User: What surface does this nanobody cover on the bacterial septum site-determining protein MinC?

Target: MENNEKLQSLIKIIKQKRSYNNIDNNICYAKSIIINYHIRSGQQIYAKYSDLIVVNNVSNGAELIADGNIHIYGYMRGKALSGANGDKNCQIFCSKLYAELISIAGEYLVKDEIDKQFIGQASRIFLKRNLITIKQLS

Starting nanobody: QWQLVESGGGLVQAGGSLRLSCTASGFTIGDYFVGWYRQTAGNEREWVAFITSFGFINYADSVKGRFTISRDNAKNTVYLQMNSLKPEDTAVYYCATDGSEFGGGRSWGQGTPVTVSS

Structure prediction before any mutation:
């Protein structure tokens, strides 16, 4: 069974086209992918070799994947997977944390494992010694 | 009731292969993120591979090129094909999902031990 090779190829082309248009045609200097609409249940966004910035809400059942960092300036109710290529230095930032899943480089927490003090709060999520760590943003 | 059961572990010589299975009951495994993890005694659990509900796949650097994750929805099972095994791959292997019967939780299996002898 193929693992979305055609879809992965299309996503890569879109990312390279955006980078090329902005300044730089080297993927190592990839720009952030910015989405300014509500990401709804059943939708998946993959930012290959790039940060993903969402300026809107993310519904339950939506899935955000990025090789870089993920920023959600809104309600984060879905799933977010940063550092999806294995980059442990990636982080997730959100304005209101209600996520079904937060993951960095394969480590993850589900909603019931998120300390209640962070639910609904502006949050910074990162790995500390391979453990998902959440800090409140002031 | 939701359950995950790992199987397929055992003793194998270095350079050999094993195929681990993570079989779900009570829910459809293909609707969820599924990760494979491994742990040796006294150490933190280490991520090995994952497959998302949409079929996105990735691997830890230590296993890339040797391990392959796949999903068979008809059997409600996620597999980890482990080739070119090394003694450092010795661990208890676990699968886990981001799903629970009432939402917001996680399901883990009981683990399947793998020993790779030199």
């Amino acid at each position: 069974m193929e693992n979305n090779e055609k879809l992965q190829s299309l996503i890569k082309i879109i990312k390279q086209k955006r980078s090329y248009n902005n300044i730089d045609n080297n993927i190592c200097y990839a720009k952030s992918i910015i989405i300014n609409y509500h990401i709804r249940s059943g939708q998946q966004i993959y930012a290959k070799y790039s940060d993903l910035i969402v300026v809107n809400n993310v519904s339950n059942g939506a899935e955000l994947i990025a090789d870089g960092n993920i920023h959600i300036y809104g309600y984060m109710r879905g799933k977010a997977l940063s550092g999806a290529n294995g980059d442990k230095n990636c982080q997730i930032f959100c304005s209101k944390l209600y996520a079904e899943l937060i993951s960095i480089a394969g480590e993850y927490l589900v909603k019931d494992e998120i300390d209640k003090q962070f639910i609904g709060q502006a949050s910074r999520i990162f790995l500390k010694r391979n453990l998902i760590t959440i800090k409140q943003l002031s | 009731q939701w359950q995950l059961v790992e199987s397929g572990g055992g003793l194998v010589q270095a350079g050999g292969s094993l195929r681990l299975s993570c079989t779900a009951s009570g829910f459809t495994i293909g609707d969820y993120f599924v990760g494979w993890y491994r742990q040796t005694a006294g150490n933190e659990r280490e991520w090995v591979a994952f497959i998302t509900s949409f079929g996105f796949i990735n691997y830890a650097d230590s296993v890339k090129g040797r391990f392959t994750i796949s999903r068979d929805n008809a059997k409600n099972t996620v597999y980890l094909q482990m080739n070119s095994l090394k003694p450092e791959d010795t661990a208890v292997y676990y699968c886990a999902t981001d799903g629970s019967e009432f939402g917001g939780g996680r399901s883990w299996g009981q683990g399947t031990p793998v020993t790779v002898s030199s």

Model: It covers strands and loops where MinC's Tyr46, Ile65, Leu81, Leu101 and Tyr108 lie among charged residues such as Glu63, Lys79 and Glu113. All structures and binding effects here are computed, not measured. Numbering runs sequentially along each chain, without an antibody scheme.

User: Each step is compared with the baseline, the best design so far. What does F54L do?

Model: Phe54 in CDR2 rests against MinC's Gly42, Gln44 and Glu63. With leucine, the design is predicted to bind far better and becomes the baseline. Leu54 keeps those neighbours, and the binder's backbone at 53 and 54 gains hydrogen bonds to Glu63. The smaller side chain may let the loop settle closer.

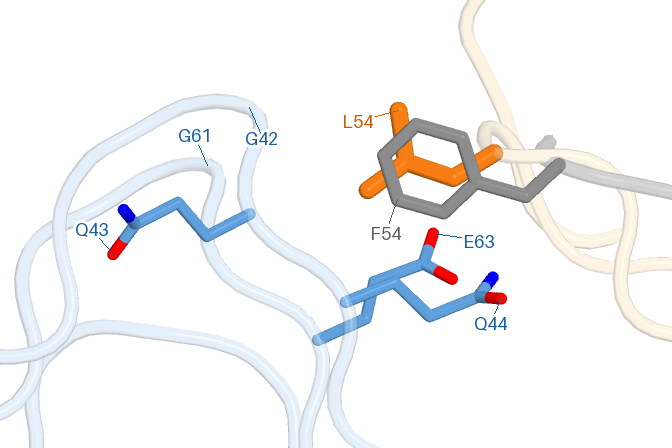
F54L beside MinC's Gly42, Gln44 and Glu63, with the old side chain gray, the new one orange and target residues blue. The close-ups each come from a single predicted structure, whose polar contacts are dashed; the text follows the consensus of the predictions, so the two can differ.

User: What about T97S?

Model: Thr97 in CDR3 hydrogen-bonds through its backbone to MinC's Tyr108. The substitution is expected to hurt, so threonine stays. Serine keeps that bond, while the binder's Asp98 gains contact with target Leu101 and its Phe56 loses target Ala84. These shifts offer no clear explanation.

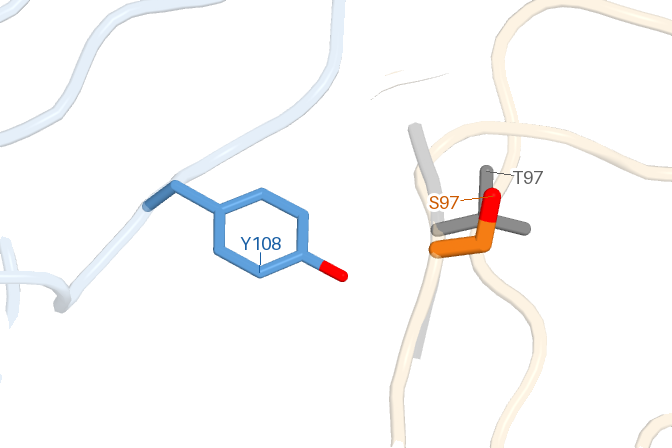
T97S next to MinC's Tyr108.

User: And S53K?

Model: Ser53 in CDR2 bonds to MinC's Glu63 through both backbone and side chain. Lysine is predicted to bind about equally well, and the baseline stands. The backbone bond survives, suggesting that the serine hydroxyl is dispensable.

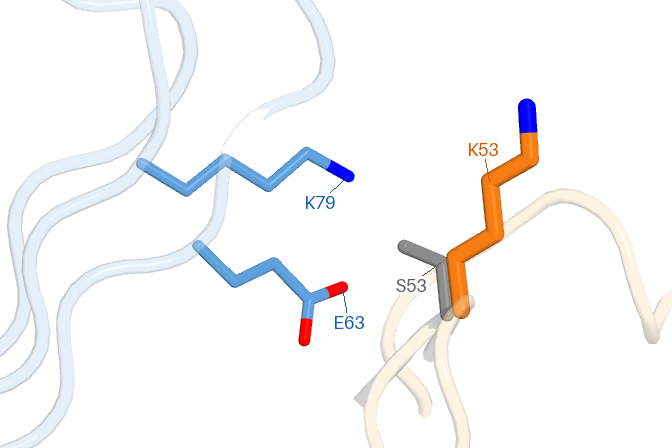
S53K with MinC's Glu63 and Lys79.

User: How does S100Y fare?

Model: Ser100 in CDR3 has no lasting contact with MinC. The variant is predicted to bind far worse and is dropped. It cannot be placed reliably on the target, so contacts give no explanation, though a bulky ring might disturb the loop.

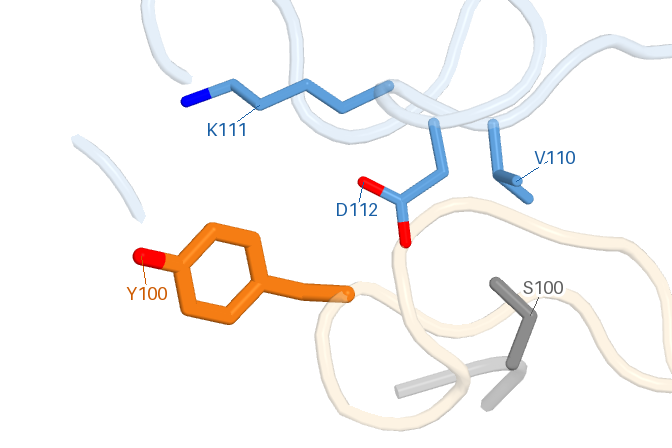
S100Y overlaid on the baseline pose, near MinC's Val110, Lys111 and Asp112.

User: What happens with L54N and R106F together?

Model: Leu54 lies against MinC's Gly42, Gln44 and Glu63, while Arg106 in CDR3 bonds to the target's Tyr108 backbone and forms a salt bridge with its Glu113. The pair is expected to hurt badly and is discarded. No dependable complex emerges. Lost nonpolar packing, lost charge pairing or both could be responsible.

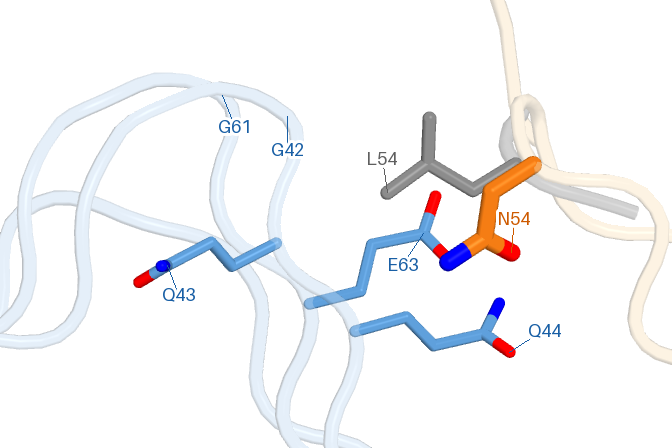
L54N overlaid on the baseline pose, among MinC's Gly42, Gln44 and Glu63.

User: And T97Q with G105A?

Model: Thr97 has its backbone bond to MinC's Tyr108, and Gly105, also in CDR3, grazes the target's Val110 and Glu113. Far worse binding is predicted, so neither is kept. The binder's placement is uncertain. Both side chains grow, which might crowd the loop.

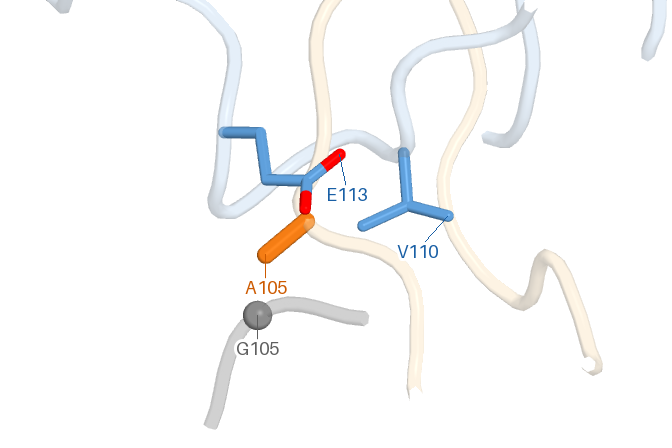
G105A superimposed on the baseline pose, by MinC's Val110 and Glu113.

User: What does E101H do?

Model: Glu101 in CDR3 makes no consistent target contact. On this baseline, histidine is expected to hurt greatly and is not adopted. It reaches MinC's Val110, while the binder's Phe56 loses target Ala84, changes that hardly explain so large a drop.

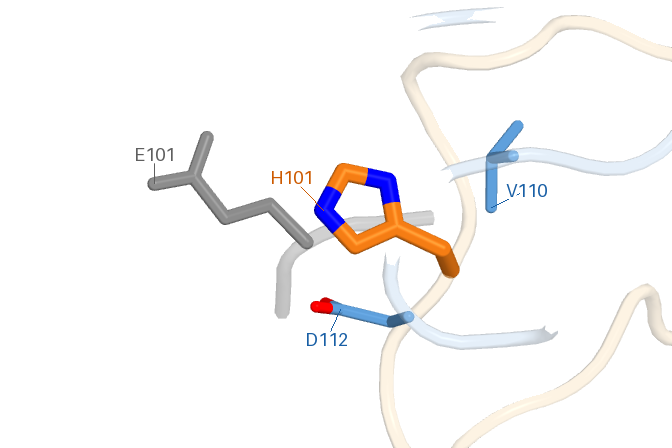
E101H near MinC's Val110 and Asp112, with the old binder overlaid on the new pose.

User: How about G105Y with R106V?

Model: Gly105 brushes MinC's Val110 and Glu113, and Arg106 holds the target's Tyr108 and Glu113. This design is predicted to bind far worse, leaving the baseline unchanged. Tyr105 only skims Glu113, and Val106 finds no steady partner. Losing arginine's bonds without replacement is a plausible cause, though the tyrosine may contribute.

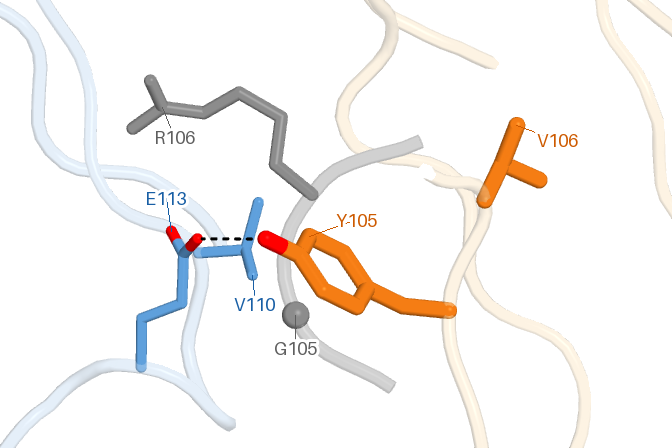
G105Y and R106V near MinC's Val110 and Glu113, with the old binder overlaid on the new pose.

User: What comes of F50M with T97E?

Model: Phe50 in CDR2 covers MinC's Leu81, Ala84 and Gly106, and the binder's Thr97 bonds to target Tyr108. The step is expected to hurt severely and is set aside. There is no trustworthy pose to inspect. Methionine may cover the patch poorly, or glutamate may bury a charge.

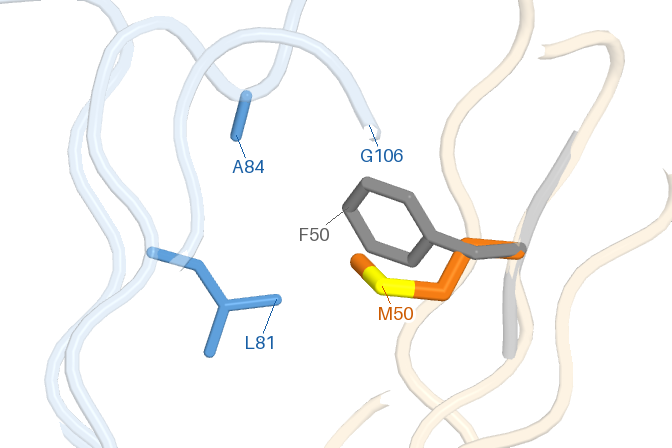
F50M placed on the baseline pose, facing MinC's Leu81, Ala84 and Gly106.

User: And F33G with S53Y?

Model: Phe33 in CDR1 sits against MinC's Leu81, Leu101 and Tyr108, while Ser53 bonds to target Glu63. Predicted binding is far worse, and both are dropped. The complex is poorly defined. Removing the ring probably leaves a hydrophobic patch uncovered, but tyrosine's effect cannot be separated out.

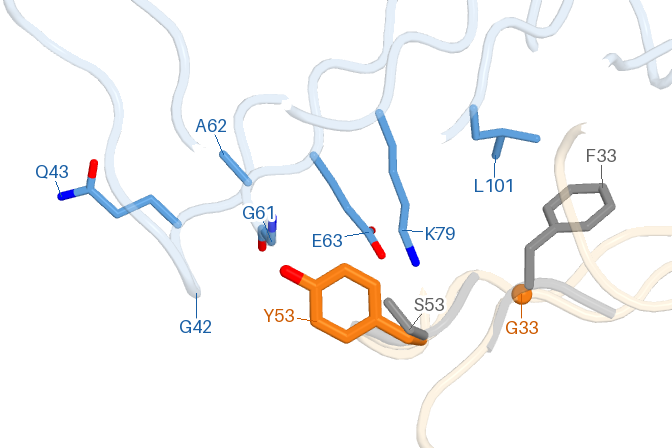
F33G and S53Y overlaid on the baseline pose, with MinC's Glu63, Lys79 and Leu101.

User: What about S100F with G105S?

Model: Ser100 has no regular target partner, and Gly105 lightly touches MinC's Val110 and Glu113. Together the substitutions are expected to hurt greatly, so the baseline holds. Neither new residue engages MinC steadily. The cost may lie in CDR3's shape, since contacts reveal little.

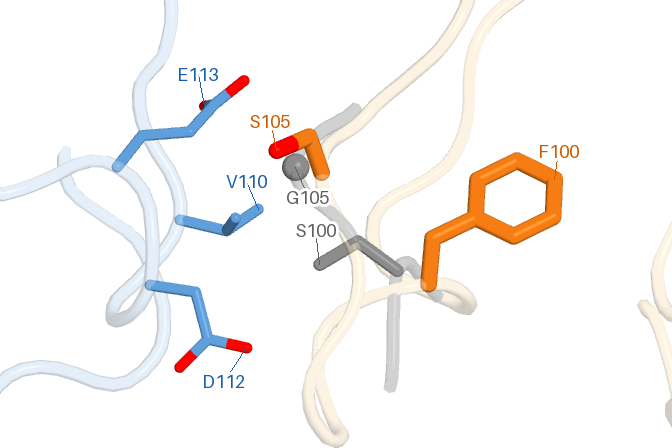
S100F and G105S near MinC's Val110, Asp112 and Glu113.

User: And F50M with S100W?

Model: Phe50 lies over MinC's Leu81, Ala84 and Gly106, whereas Ser100 lacks a stable contact. The pair is predicted to bind far worse and is not retained. No reliable arrangement is found. Every variant with an aromatic residue at binder position 100 fares poorly, although only S100Y isolates that change.

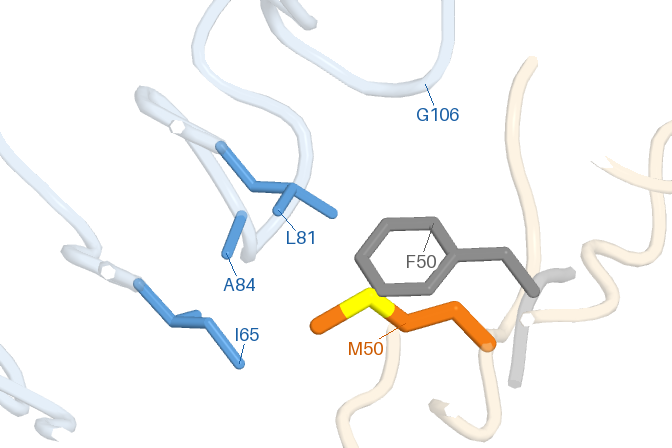
F50M with MinC's Ile65, Leu81, Ala84 and Gly106.

User: What does F56Y do?

Model: Phe56 in CDR2 nestles against MinC's Tyr46, Ile65 and Ala84. Adding the hydroxyl is expected to hurt badly, so phenylalanine stays. Tyr56 loses Tyr46, and the binder's Leu54 loses target Gln44. The site seems to accommodate a longer, polar-tipped ring poorly.

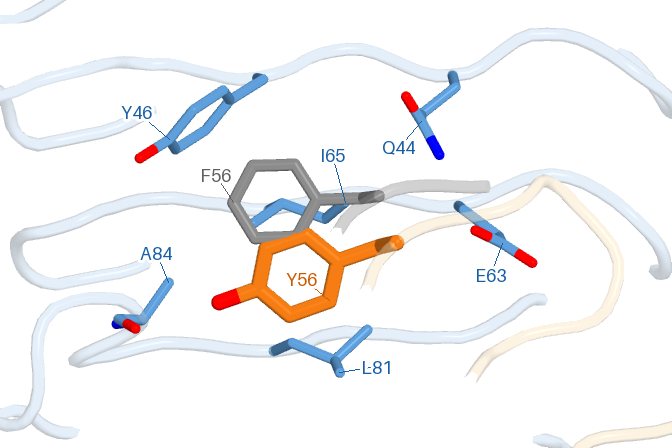
F56Y among MinC's Gln44, Tyr46, Ile65 and Ala84.

User: How does N58Y turn out?

Model: Asn58 in CDR2 touches MinC's Ala84 and hydrogen-bonds to its backbone. The tyrosine variant is predicted to bind far worse and is discarded. Its pose is unresolved, but a large ring probably cannot reproduce the short amide's bond.

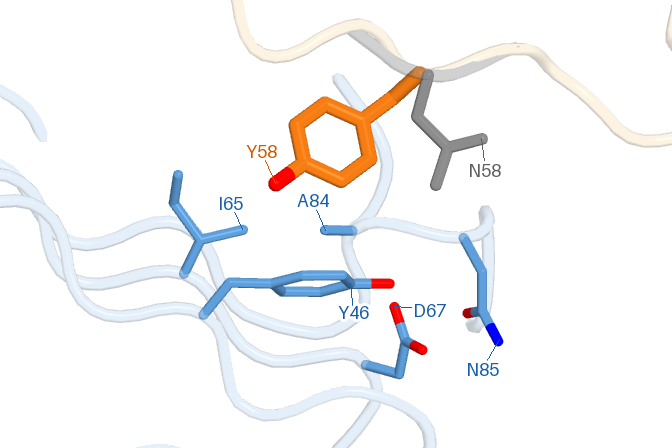
N58Y superimposed on the baseline pose, near MinC's Asp67, Ala84 and Asn85.

User: And F56L?

Model: Phe56 contacts MinC's Tyr46, Ile65 and Ala84. Leucine is expected to hurt greatly and is not kept. It loses Ala84, and despite gains elsewhere, the binder's Phe50 and Thr52 lose target Leu81 and Glu63, respectively. Taken with F56Y, this suggests that phenylalanine's particular shape helps seat CDR2.

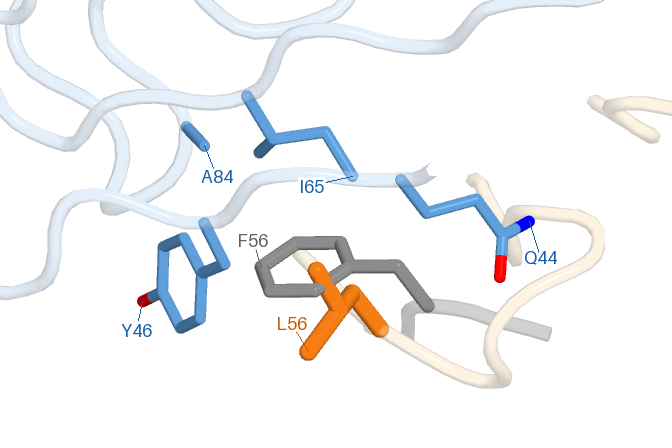
F56L beside MinC's Tyr46, Ile65 and Ala84.

User: What about T97S with D98S?

Model: Thr97 bonds through its backbone to MinC's Tyr108, and its CDR3 neighbour Asp98 forms a salt bridge with target Lys79. This pair is predicted to bind better and becomes the baseline. Ser97 keeps the bond, while Ser98 gives up the bridge and grazes MinC's Leu101, Tyr108 and Val110. Among other shifts, the binder's Ala96 gains packing against Tyr108 as its Tyr37 loses it. Since T97S alone is unfavourable, D98S appears to drive the gain in this pairing, perhaps by removing a charge beside nonpolar surface.

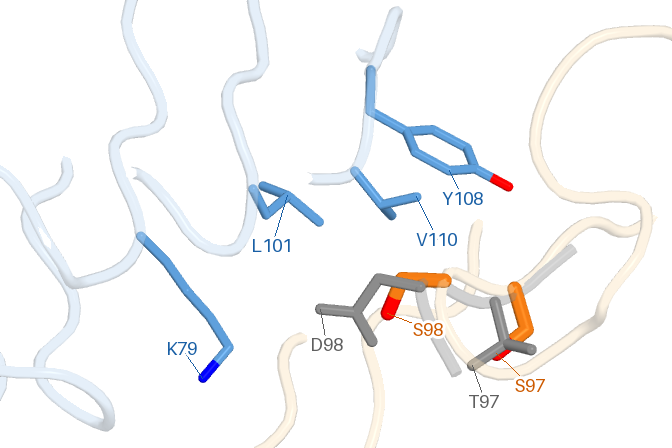
T97S and D98S with MinC's Lys79, Leu101, Tyr108 and Val110.

User: How do N58V and S98V fare?

Model: Asn58 bonds to the backbone of MinC's Ala84, and Ser98 skims the target's Leu101, Tyr108 and Val110. The step is expected to hurt severely, so neither carries forward. Val58 only brushes target Gly106, and Val98 meets target Val110. The binder shifts, losing framework hydrogen bonds to MinC's Gly106 and Asn130. Loss of the asparagine anchor would fit N58Y, but either valine could contribute.

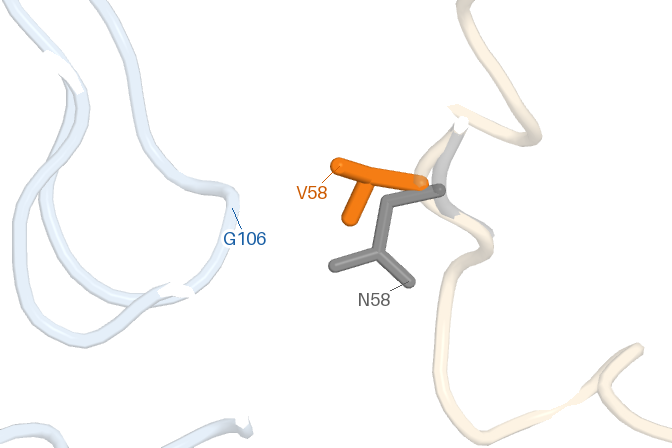
N58V near MinC's Gly106, with the old binder overlaid on the new pose.

User: And E101H with R106H?

Model: Glu101 has no steady partner, and Arg106 now makes just its salt bridge to MinC's Glu113. The combination is expected to help and becomes the baseline. His101 hydrogen-bonds to the target's Tyr108 and Glu113 and presses against both, as well as Val110. His106 rests on and bonds to Tyr108, with a backbone bond to Glu113. Because E101H alone is unfavourable on the earlier baseline, its fit may depend on His106, the serines at 97 and 98, or both.

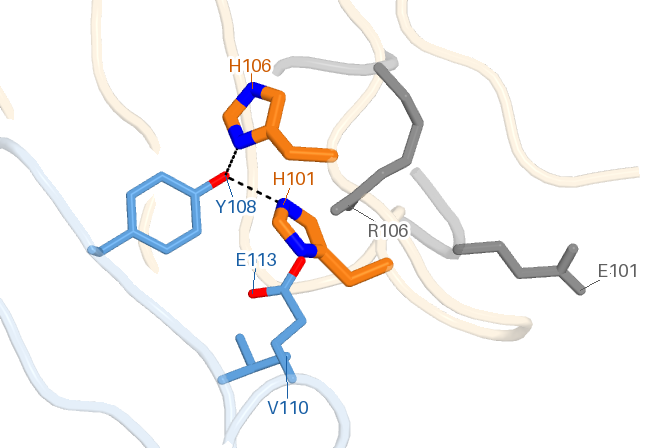
E101H and R106H against MinC's Tyr108, Val110 and Glu113.

User: Which design is best overall?

Model: The one carrying F54L, T97S, D98S, E101H and R106H. It is predicted to bind far better than the start, with a confidently modelled interface.

Final nanobody: QWQLVESGGGLVQAGGSLRLSCTASGFTIGDYFVGWYRQTAGNEREWVAFITSLGFINYADSVKGRFTISRDNAKNTVYLQMNSLKPEDTAVYYCASSGSHFGGGHSWGQGTPVTVSS

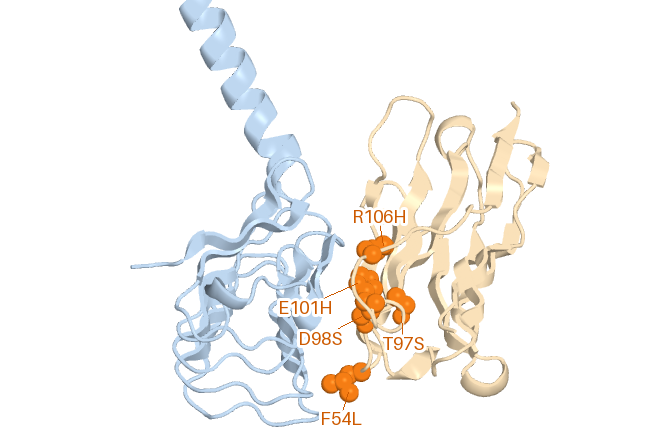
The final complex, with MinC pale blue, the nanobody pale orange and side chains that differ from the start as orange spheres.

User: What does this target want from a binder?

Model: The predictions favor a nonpolar centre, with the binder's Phe33 and Phe50 around MinC's Leu81 and its Phe56 against the target's Tyr46 and Ile65. The evidence is cleanest for Phe56, since the other two change only in pairs. In CDR2 they favor leucine at 54, backbone bonds to target Glu63, and asparagine at 58 for target Ala84. The framework's Tyr37, Glu44 and Trp47 add contacts but are never varied.

In CDR3, they favor serines together at 97 and 98, and histidines together at 101 and 106 to engage MinC's Tyr108 and Glu113. They argue against replacing the binder's Phe56 or Asn58 and against aromatics at 100. Less certainly, because the substitutions come in pairs, they also disfavor larger residues at 97 or 105 and purely nonpolar side chains at 106.